Mutating a minibinder against a Chloroflexota glyoxalase

The target is a glyoxalase from a Chloroflexota bacterium, and the sequence used here may be a single domain of the protein.

Target sequence: MITKLTHVTLMVQDQEEAANWFMENLGLIKVSDSPMGENARWVTLGIQNQPGLEIILQHYTWGPGDATEAGRAARIGKEQGFIFQVDDCHKMTAEMKTKGVKFVMEPSDFPWGIQAMFLDLYGNCHSLSQPPSQA

Starting minibinder, 72 residues: GEFKFTLKQAKNAAKMFAILEMQRNDMEGTPRVVEKDGVVRALYSSKDNPDEEKEMNDIIKKVGDKYKIAYN

Modelled complex:
Amino acid sequence: MITKLTHVTLMVQDQEEAANWFMENLGLIKVSDSPMGENARWVTLGIQNQPGLEIILQHYTWGPGDATEAGRAARIGKEQGFIFQVDDCHKMTAEMKTKGVKFVMEPSDFPWGIQAMFLDLYGNCHSLSQPPSQA
Amino acid sequence: GEFKFTLKQAKNAAKMFAILEMQRNDMEGTPRVVEKDGVVRALYSSKDNPDEEKEMNDIIKKVGDKYKIAYN
Repeated sequence: MITKLTHVTLMVQDQEEAANWFMENLGLIKVSDSPMGENARWVTLGIQNQPGLEIILQHYTWGPGDATEAGRAARIGKEQGFIFQVDDCHKMTAEMKTKGVKFVMEPSDFPWGIQAMFLDLYGNCHSLSQPPSQA
Repeated sequence: GEFKFTLKQAKNAAKMFAILEMQRNDMEGTPRVVEKDGVVRALYSSKDNPDEEKEMNDIIKKVGDKYKIAYN
């Protein structure tokens, strides 16, 4: 029986730069940052009130059993982004814009709530999602 | 239940799907939204490349024809 999804992966050019970007602009937290062999590091981010889910910031040069480093590098900025749930999509969007984050869709109304879309440091497109409030 | 779209929500959905397809194809610009006969569709526009515009619009149309967004 599968019990949890614990890790998702984002391919990065520079683990420290990517971690700082997500921490500063989205308020994510660093969960792990430790050596992993001679030239690799295990770097993961999490969400403060969602333990047990981590985003692996995978450097493109690290890939056990895979000889195609260039293929991993080509995925940077070409990956399907994440959907981050927020309590106030308009407010979060305004705050991220003051930090210089580019939005490709402003907070907009949908049957499933308010959603916006933004580009990360590599141009991956992520979403902010505010579900409908329950009265 | 199924989602019921207002006209504004249908326009937002059409725009969102077009933006996602543009991102997948490394295209820039703002998709244009059109409404006809109770159906909302998005169109890609490129000032500098008419062949790219046609190719992308063919892609967006295939997606839109599969998921016709009706509104009240």

The site combines a loop of the target, running through Ser108, Asp109, Phe110, Pro111 and Trp112, with Val104, Met105, the strand residues Met117 and Cys125, and Lys78 on another loop. The binder meets it with its first helix and the loops at either end. Nothing here is measured: both the structures and the effects of mutations come from a structure prediction model. Each trial mutates the running best, which at first is the starting design.

Trial 1 makes Asp26→Gly and Ser45→Lys in binder loops. Asp26 forms a salt bridge with the target's Lys78, while Ser45 has no steady contact with the target. Upon these mutations, the complex is predicted to form about as readily, and the running best stays. Neither new residue holds on to the target, and the binder's Leu20 loses its contact with Met117. The salt bridge seems dispensable, perhaps because water competes well for exposed charges.

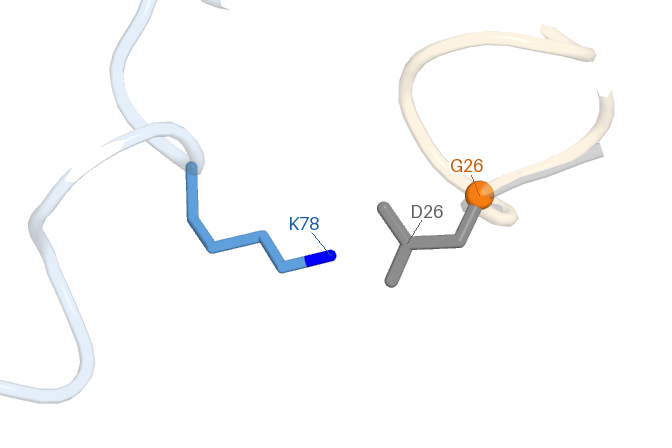
Asp26→Gly beside the target's Lys78, with the old side chain in gray, the new residue in orange and the target in blue. Here and below, any dashes link polar atoms that lie close in one sampled model; some don't hold up in repeat predictions, and the text doesn't count them.

Trial 2 makes Phe3→Tyr in the binder's opening loop, where Phe3 rests against the target's Pro111 and Trp112. After this mutation, the binder is expected to bind much as before, so it is not kept. Tyr3 touches the same residues. The ring probably does the work, and the added hydroxyl finds no partner on the target.

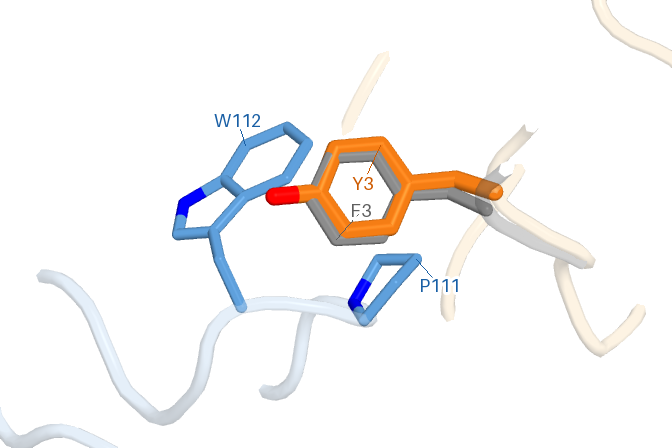
Phe3→Tyr with the target's Pro111 and Trp112.

Trial 3 makes Gln23→Arg in the first helix and Asp37→Asn in a loop. Gln23 lies against the target's Cys125, and Asp37 makes no lasting target contact. Predicted binding after these mutations is better than that of the running best, and both are carried forward. Arg23 keeps Cys125, reaches Leu119 and hydrogen bonds to the backbone of Gly123. The binder's Glu28 also gains a salt bridge with the target's Lys102, while Asn37 stays out of contact. Arginine's long stem and hydrogen-donating tip plausibly suit this spot, although the two mutations are not tested apart.

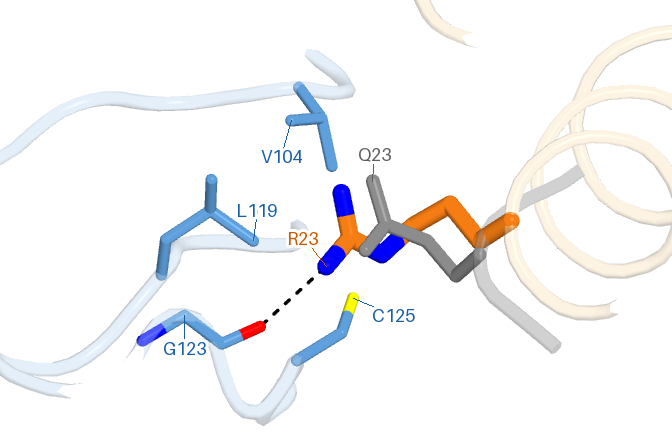
Gln23→Arg with the target's Val104, Leu119, Gly123 and Cys125.

Trial 4 makes Gln9→Glu and Asn12→Leu in the first helix. Gln9 lies along the target's Asp109, Phe110 and Pro111, hydrogen bonding to Asp109 and to the Phe110 backbone. Asn12 touches Ser108 and Phe110 and hydrogen bonds to the Asp109 backbone. Upon these mutations, the complex is predicted to form far less readily, and they are dropped. The model cannot place the binder with confidence, so there are no new contacts to read. Glutamate would bring a negative charge up to Asp109, and leucine's side chain cannot hydrogen bond. Either could be responsible.

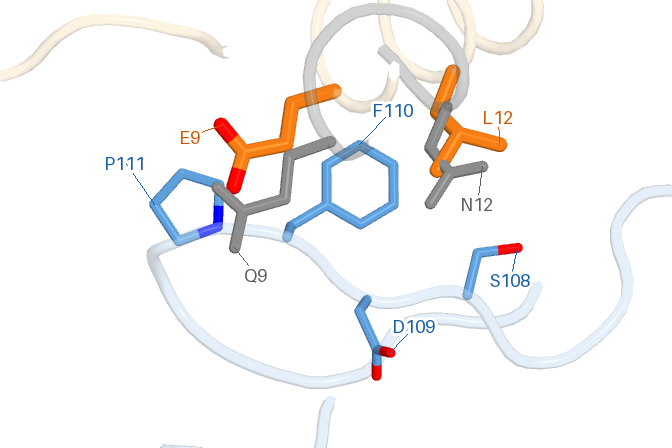
Gln9→Glu and Asn12→Leu with the target's Ser108, Asp109, Phe110 and Pro111.

Trial 5 makes Phe3→Tyr, Phe5→Tyr, Arg41→Tyr and Ile60→Phe. Both phenylalanines sit against the target's Pro111 and Trp112, while Arg41 and Ile60 lie in binder strands without steady target contact. After these mutations, the binder is predicted to bind tighter, and all four are kept. Tyr3 and Tyr5 retain the old partners, and Tyr41 and Phe60 gain none. The binder's Lys15 picks up Met105, but Ile19 loses it, Arg23 leaves Leu119 and the Glu28 salt bridge disappears. These contacts do not explain the gain. Phe3→Tyr alone made little difference earlier, which points to the other mutations or to the combination.

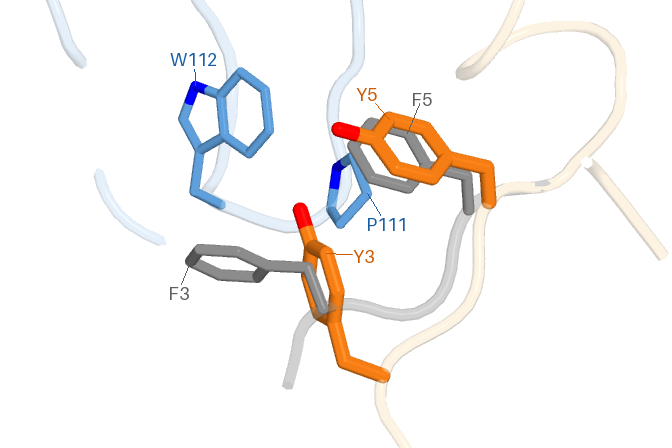
Phe3→Tyr and Phe5→Tyr with the target's Pro111 and Trp112.

Trial 6 makes Ala14→Ile, at a position in the first helix that has no steady hold on the target. Binding after this mutation is computed to be better than that of the running best, and Ile14 is carried forward. It makes no steady target contact either, but the binder's Ile19 regains the target's Met105. The effect is presumably indirect: a larger hydrophobic side chain may seat the helix better against the rest of the binder.

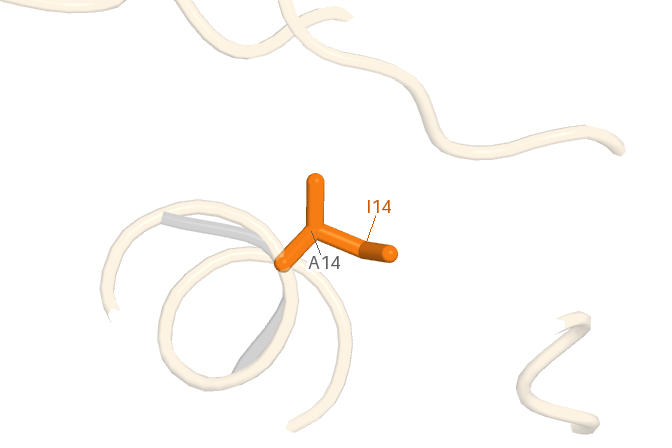
Ala14→Ile, with no target residue near enough to be drawn.

Trial 7 makes Gln9→Asn. Gln9 hydrogen bonds to the target's Asp109 and lies along Asp109, Phe110 and Pro111. Upon this mutation, the modelled complex forms far less readily, and the running best stays. Asn9 still touches Phe110 and Pro111 but loses Asp109, and a new salt bridge from the binder's Lys8 to Asp109 does not make up for it. Asparagine has the same amide on a chain one carbon shorter, so reach appears to matter greatly here.

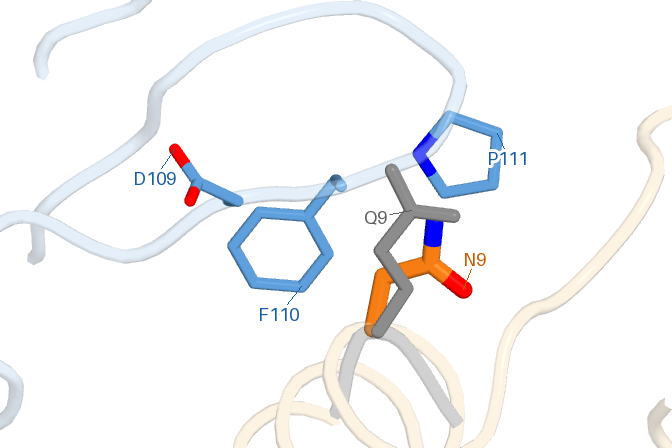
Gln9→Asn with the target's Asp109, Phe110 and Pro111.

Trial 8 makes Tyr5→His and Arg23→Met. Tyr5 covers the target's Pro111 and Trp112, and Arg23 touches Cys125 and hydrogen bonds to the Gly123 backbone. After these mutations, the binder is expected to bind far more loosely, and neither is kept. His5 holds Pro111 but loses Trp112. Met23 lies against Leu119 and Cys125 without the hydrogen bond. The smaller, more polar ring may cover the tryptophan poorly, and methionine has no donor to offer the backbone, but the cost cannot be divided between them.

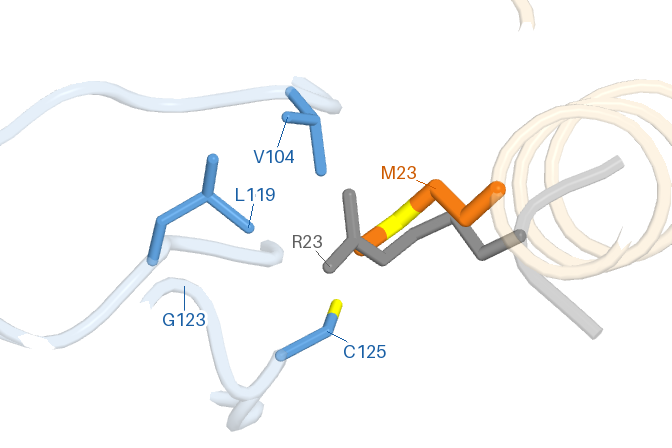
Arg23→Met with the target's Val104, Leu119, Gly123 and Cys125.

Trial 9 makes Gln9→Ile and Asn12→Tyr. The old amides both touch the target's Phe110 and hydrogen bond to Asp109, with Asn12 using its backbone. Predicted binding after these mutations is far worse than that of the running best, so they are discarded. No reliable placement of the binder emerges. Isoleucine cannot supply the hydrogen bond, and tyrosine may be too bulky to fit where asparagine does.

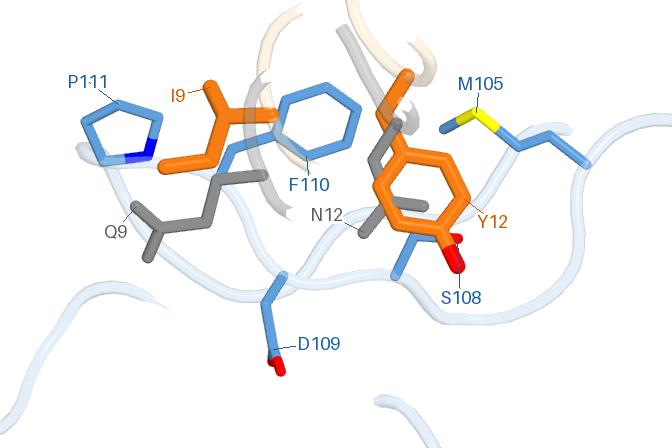
Gln9→Ile and Asn12→Tyr with the target's Met105 and Ser108 through Pro111.

Trial 10 makes Met16→Gln and Arg23→Tyr. Met16 sits among the target's Met105, Phe110, Trp112 and Met117, and Arg23 contacts Cys125 and the Gly123 backbone. Upon these mutations, the complex is predicted to form far less readily, and the running best is unchanged. Gln16 loses Trp112 and hydrogen bonds to Gln115. Tyr23 gives up Gly123, lies against Lys78, Glu79, Asn124 and Cys125, and hydrogen bonds to Asn124 and the backbones of Gly77 and Glu79. The binder's Asp26 settles against Lys78, and its Lys15 leaves Met105. The new hydrogen bonds may fail to repay the cost of putting a polar amide in a hydrophobic patch, though losing Arg23 could also matter.

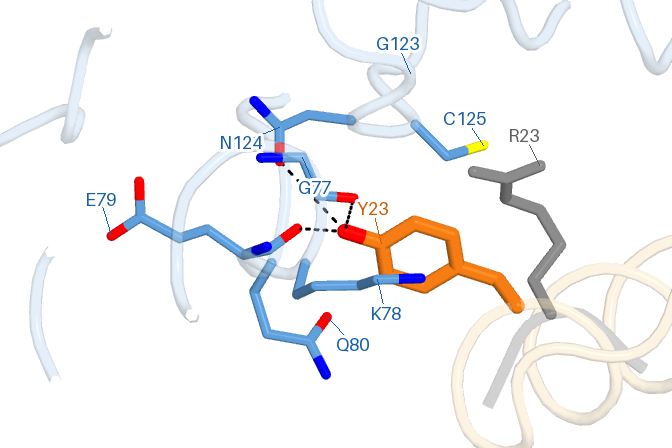
Arg23→Tyr with the target's Gly77 through Gln80 and Gly123 through Cys125.

Trial 11 makes Gln9→Lys and Asn12→Thr, replacing the amides that hydrogen bond to the target's Asp109 and flank Phe110. After these mutations, the binder is predicted to bind far more loosely, and both are dropped. Its position on the target becomes uncertain. Lysine might in principle pair with Asp109, and threonine can hydrogen bond, so the failure of this pair suggests that the loop needs a particular geometry as well as polarity.

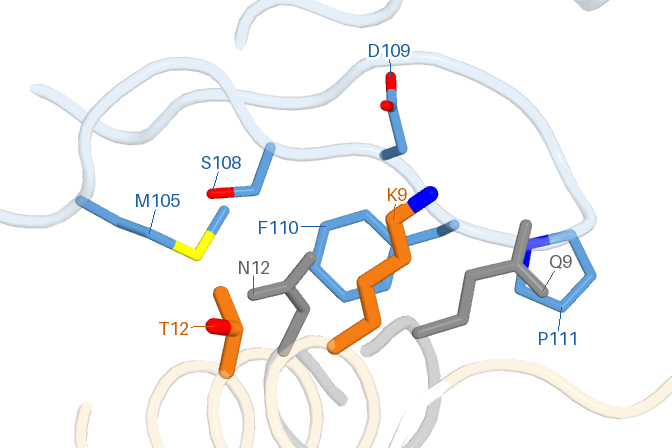
Gln9→Lys and Asn12→Thr with the target's Met105 and Ser108 through Pro111.

Trial 12 makes Lys4→Glu and Glu55→Pro in binder loops. Lys4 only grazes the target's Pro111, and Glu55 has no lasting target contact. Binding after these mutations is predicted to be better than that of the running best, and both are carried forward. Glu4 likewise just brushes Pro111, Pro55 gains no partner, and the binder's Lys15 loses Met105. The contacts offer no explanation. Proline may stiffen its loop, or the charge changes may help, but both ideas are conjecture.

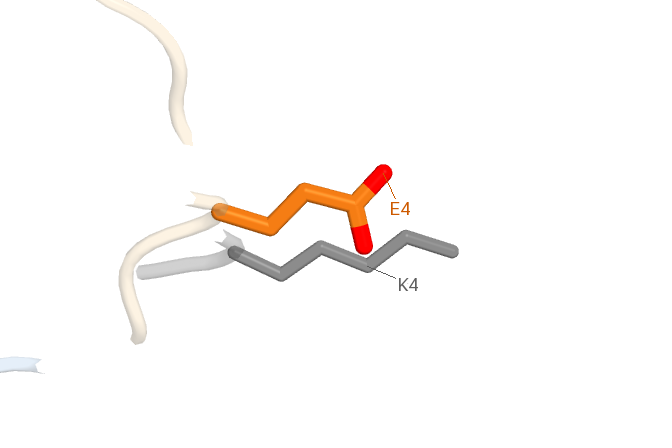
Lys4→Glu, with no target residue close enough to be shown.

Trial 13 makes Glu35→Asp and Ile69→Met, in binder strands that make no steady target contact at these positions. Upon these mutations, the computed complex forms about as readily, and they are not kept. Neither new residue engages the target. One swap preserves charge and the other hydrophobicity, which may be why little changes.

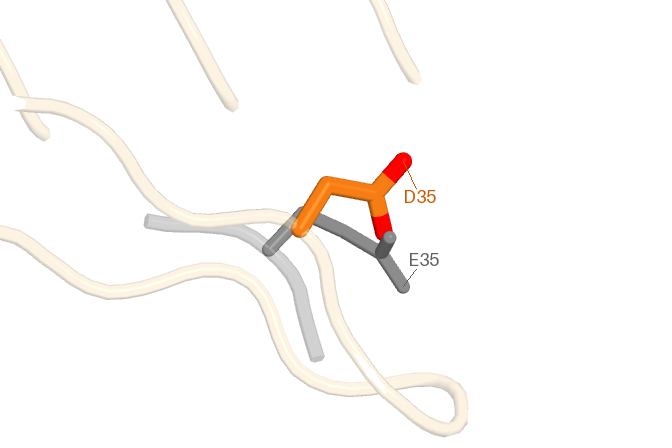
Glu35→Asp, with no target residue within drawing range.

Trial 14 makes Asn12→Lys, Met16→Phe, Ile19→Met and Arg23→Lys along the first helix. On the target, Asn12 meets Ser108 through Phe110, Met16 fills the patch between Met105, Phe110, Trp112 and Met117, Ile19 touches Val104 and Met117, and Arg23 reaches Gly123 and Cys125. After these mutations, the binder is expected to bind far more loosely, and the running best stays. The model finds no trustworthy arrangement for the complex. A rigid ring may crowd the space that flexible methionine fills, and the lysines may miss the backbone hydrogen bonds, but no single mutation can be blamed.

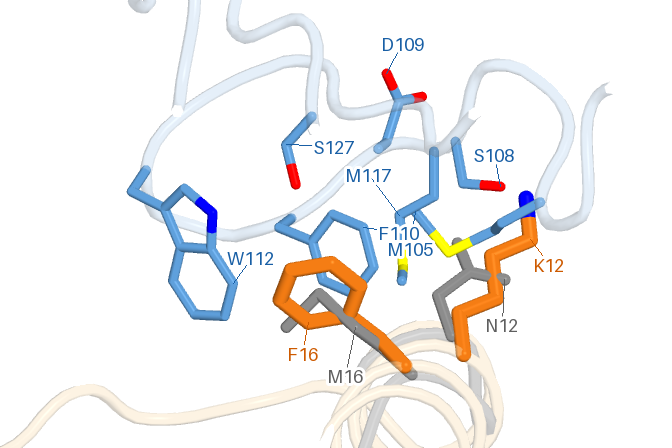
Asn12→Lys and Met16→Phe with target residues including Met105, Asp109, Phe110, Trp112 and Met117.

Trial 15 makes Glu4→Asp and Ile19→Leu. Glu4 skims the target's Pro111, and Ile19 rests on Val104 and Met117. Predicted binding after these mutations is on par with that of the running best, which stays. Asp4 is just as peripheral, and Leu19 keeps Met117 while losing Val104. Position 19 seems to tolerate some change in hydrophobic shape.

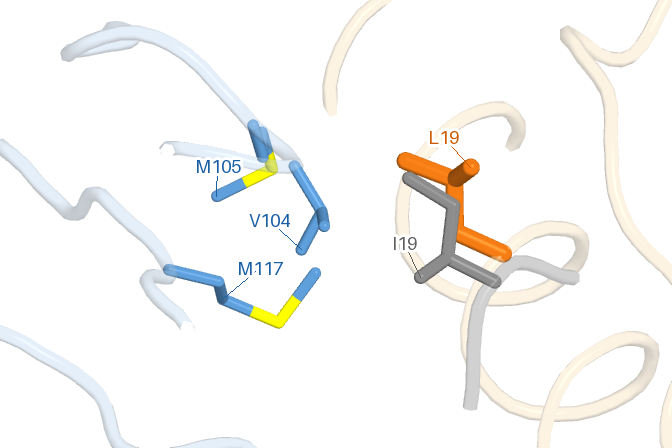
Ile19→Leu with the target's Val104, Met105 and Met117.

Trial 16 makes Asn12→Ser and Asp26→Gly. Asn12 touches the target's Ser108 and Phe110 and hydrogen bonds to the Asp109 backbone, and Asp26 pairs with Lys78. Upon these mutations, the complex is predicted to form less readily, and they are discarded. Ser12 keeps only Phe110, and Gly26 loses the salt bridge. Since Asp26→Gly was tolerated in trial 1, though in a different setting, the likelier cause is that serine is too short to reach the backbone.

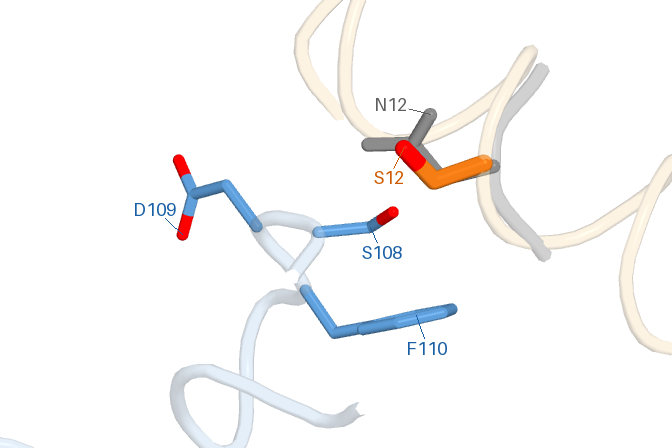
Asn12→Ser with the target's Ser108, Asp109 and Phe110.

Trial 17 makes Glu4→Asp and Asn12→Asp. Glu4 is at the fringe of the target's Pro111, and Asn12 hydrogen bonds to the Asp109 backbone between Ser108 and Phe110. After these mutations, the binder is predicted to bind far more loosely, and neither is kept. Asp4 still only grazes Pro111. Asp12 touches Ser108 and Phe110, but its hydrogen bond goes to Ser108. The binder's Gln9 shifts its bond from the side chain of Asp109 to the backbone, and Leu20 loses Met117. Glu4→Asp was tolerated in trial 15, so suspicion falls on Asp12, which lacks the amide's hydrogen donor and puts a negative charge near Asp109.

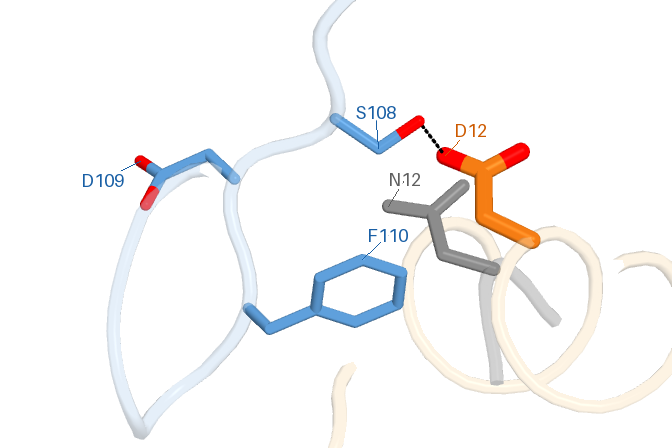
Asn12→Asp with the target's Ser108, Asp109 and Phe110.

The best design overall is the one from trial 12. It carries Phe3→Tyr, Lys4→Glu, Phe5→Tyr, Ala14→Ile, Gln23→Arg, Asp37→Asn, Arg41→Tyr, Glu55→Pro and Ile60→Phe. Its predicted binding is far better than that of the starting design, and its interface is modelled with confidence.

Final sequence: GEYEYTLKQAKNAIKMFAILEMRRNDMEGTPRVVEKNGVVYALYSSKDNPDEEKPMNDIFKKVGDKYKIAYN

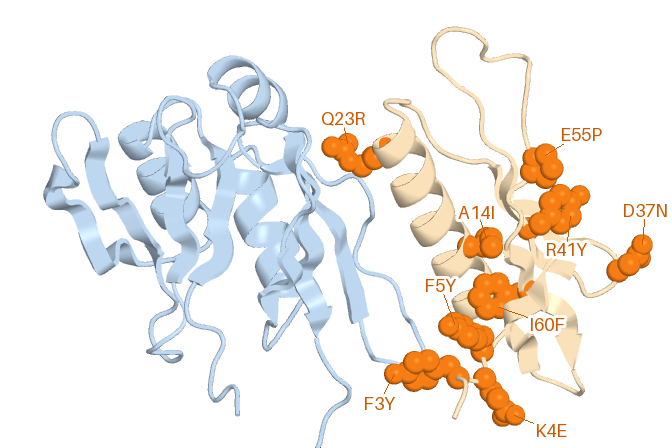
The whole final complex, with the target in pale blue, the binder in pale orange and side chains that differ from the start as orange spheres.

Against this target, the predictions favor a helix that presents two neutral amides to the loop around Asp109: Gln9 for its reach to the aspartate, and Asn12 for the backbone. Every trial that replaces either fares worse, though only Gln9→Asn is tested alone. They also favor phenylalanine or tyrosine at binder positions 3 and 5 over Pro111 and Trp112, and a hydrophobic face of Ala13, Met16, Ile19 and Leu20 over Val104, Met105, Phe110, Trp112 and Met117, with leucine acceptable at 19. Arginine is the preferred residue at 23, where it reaches the Gly123 backbone, while the Asp26 salt bridge to Lys78 appears optional. Changes outside the contact surface, such as Ile14, can also improve predicted binding.

The predictions argue against shortened, charged or hydrophobic replacements at 9 and 12. On the weaker evidence of combined mutations, they also argue against histidine at 5, glutamine or phenylalanine at 16, and methionine, tyrosine or lysine at 23.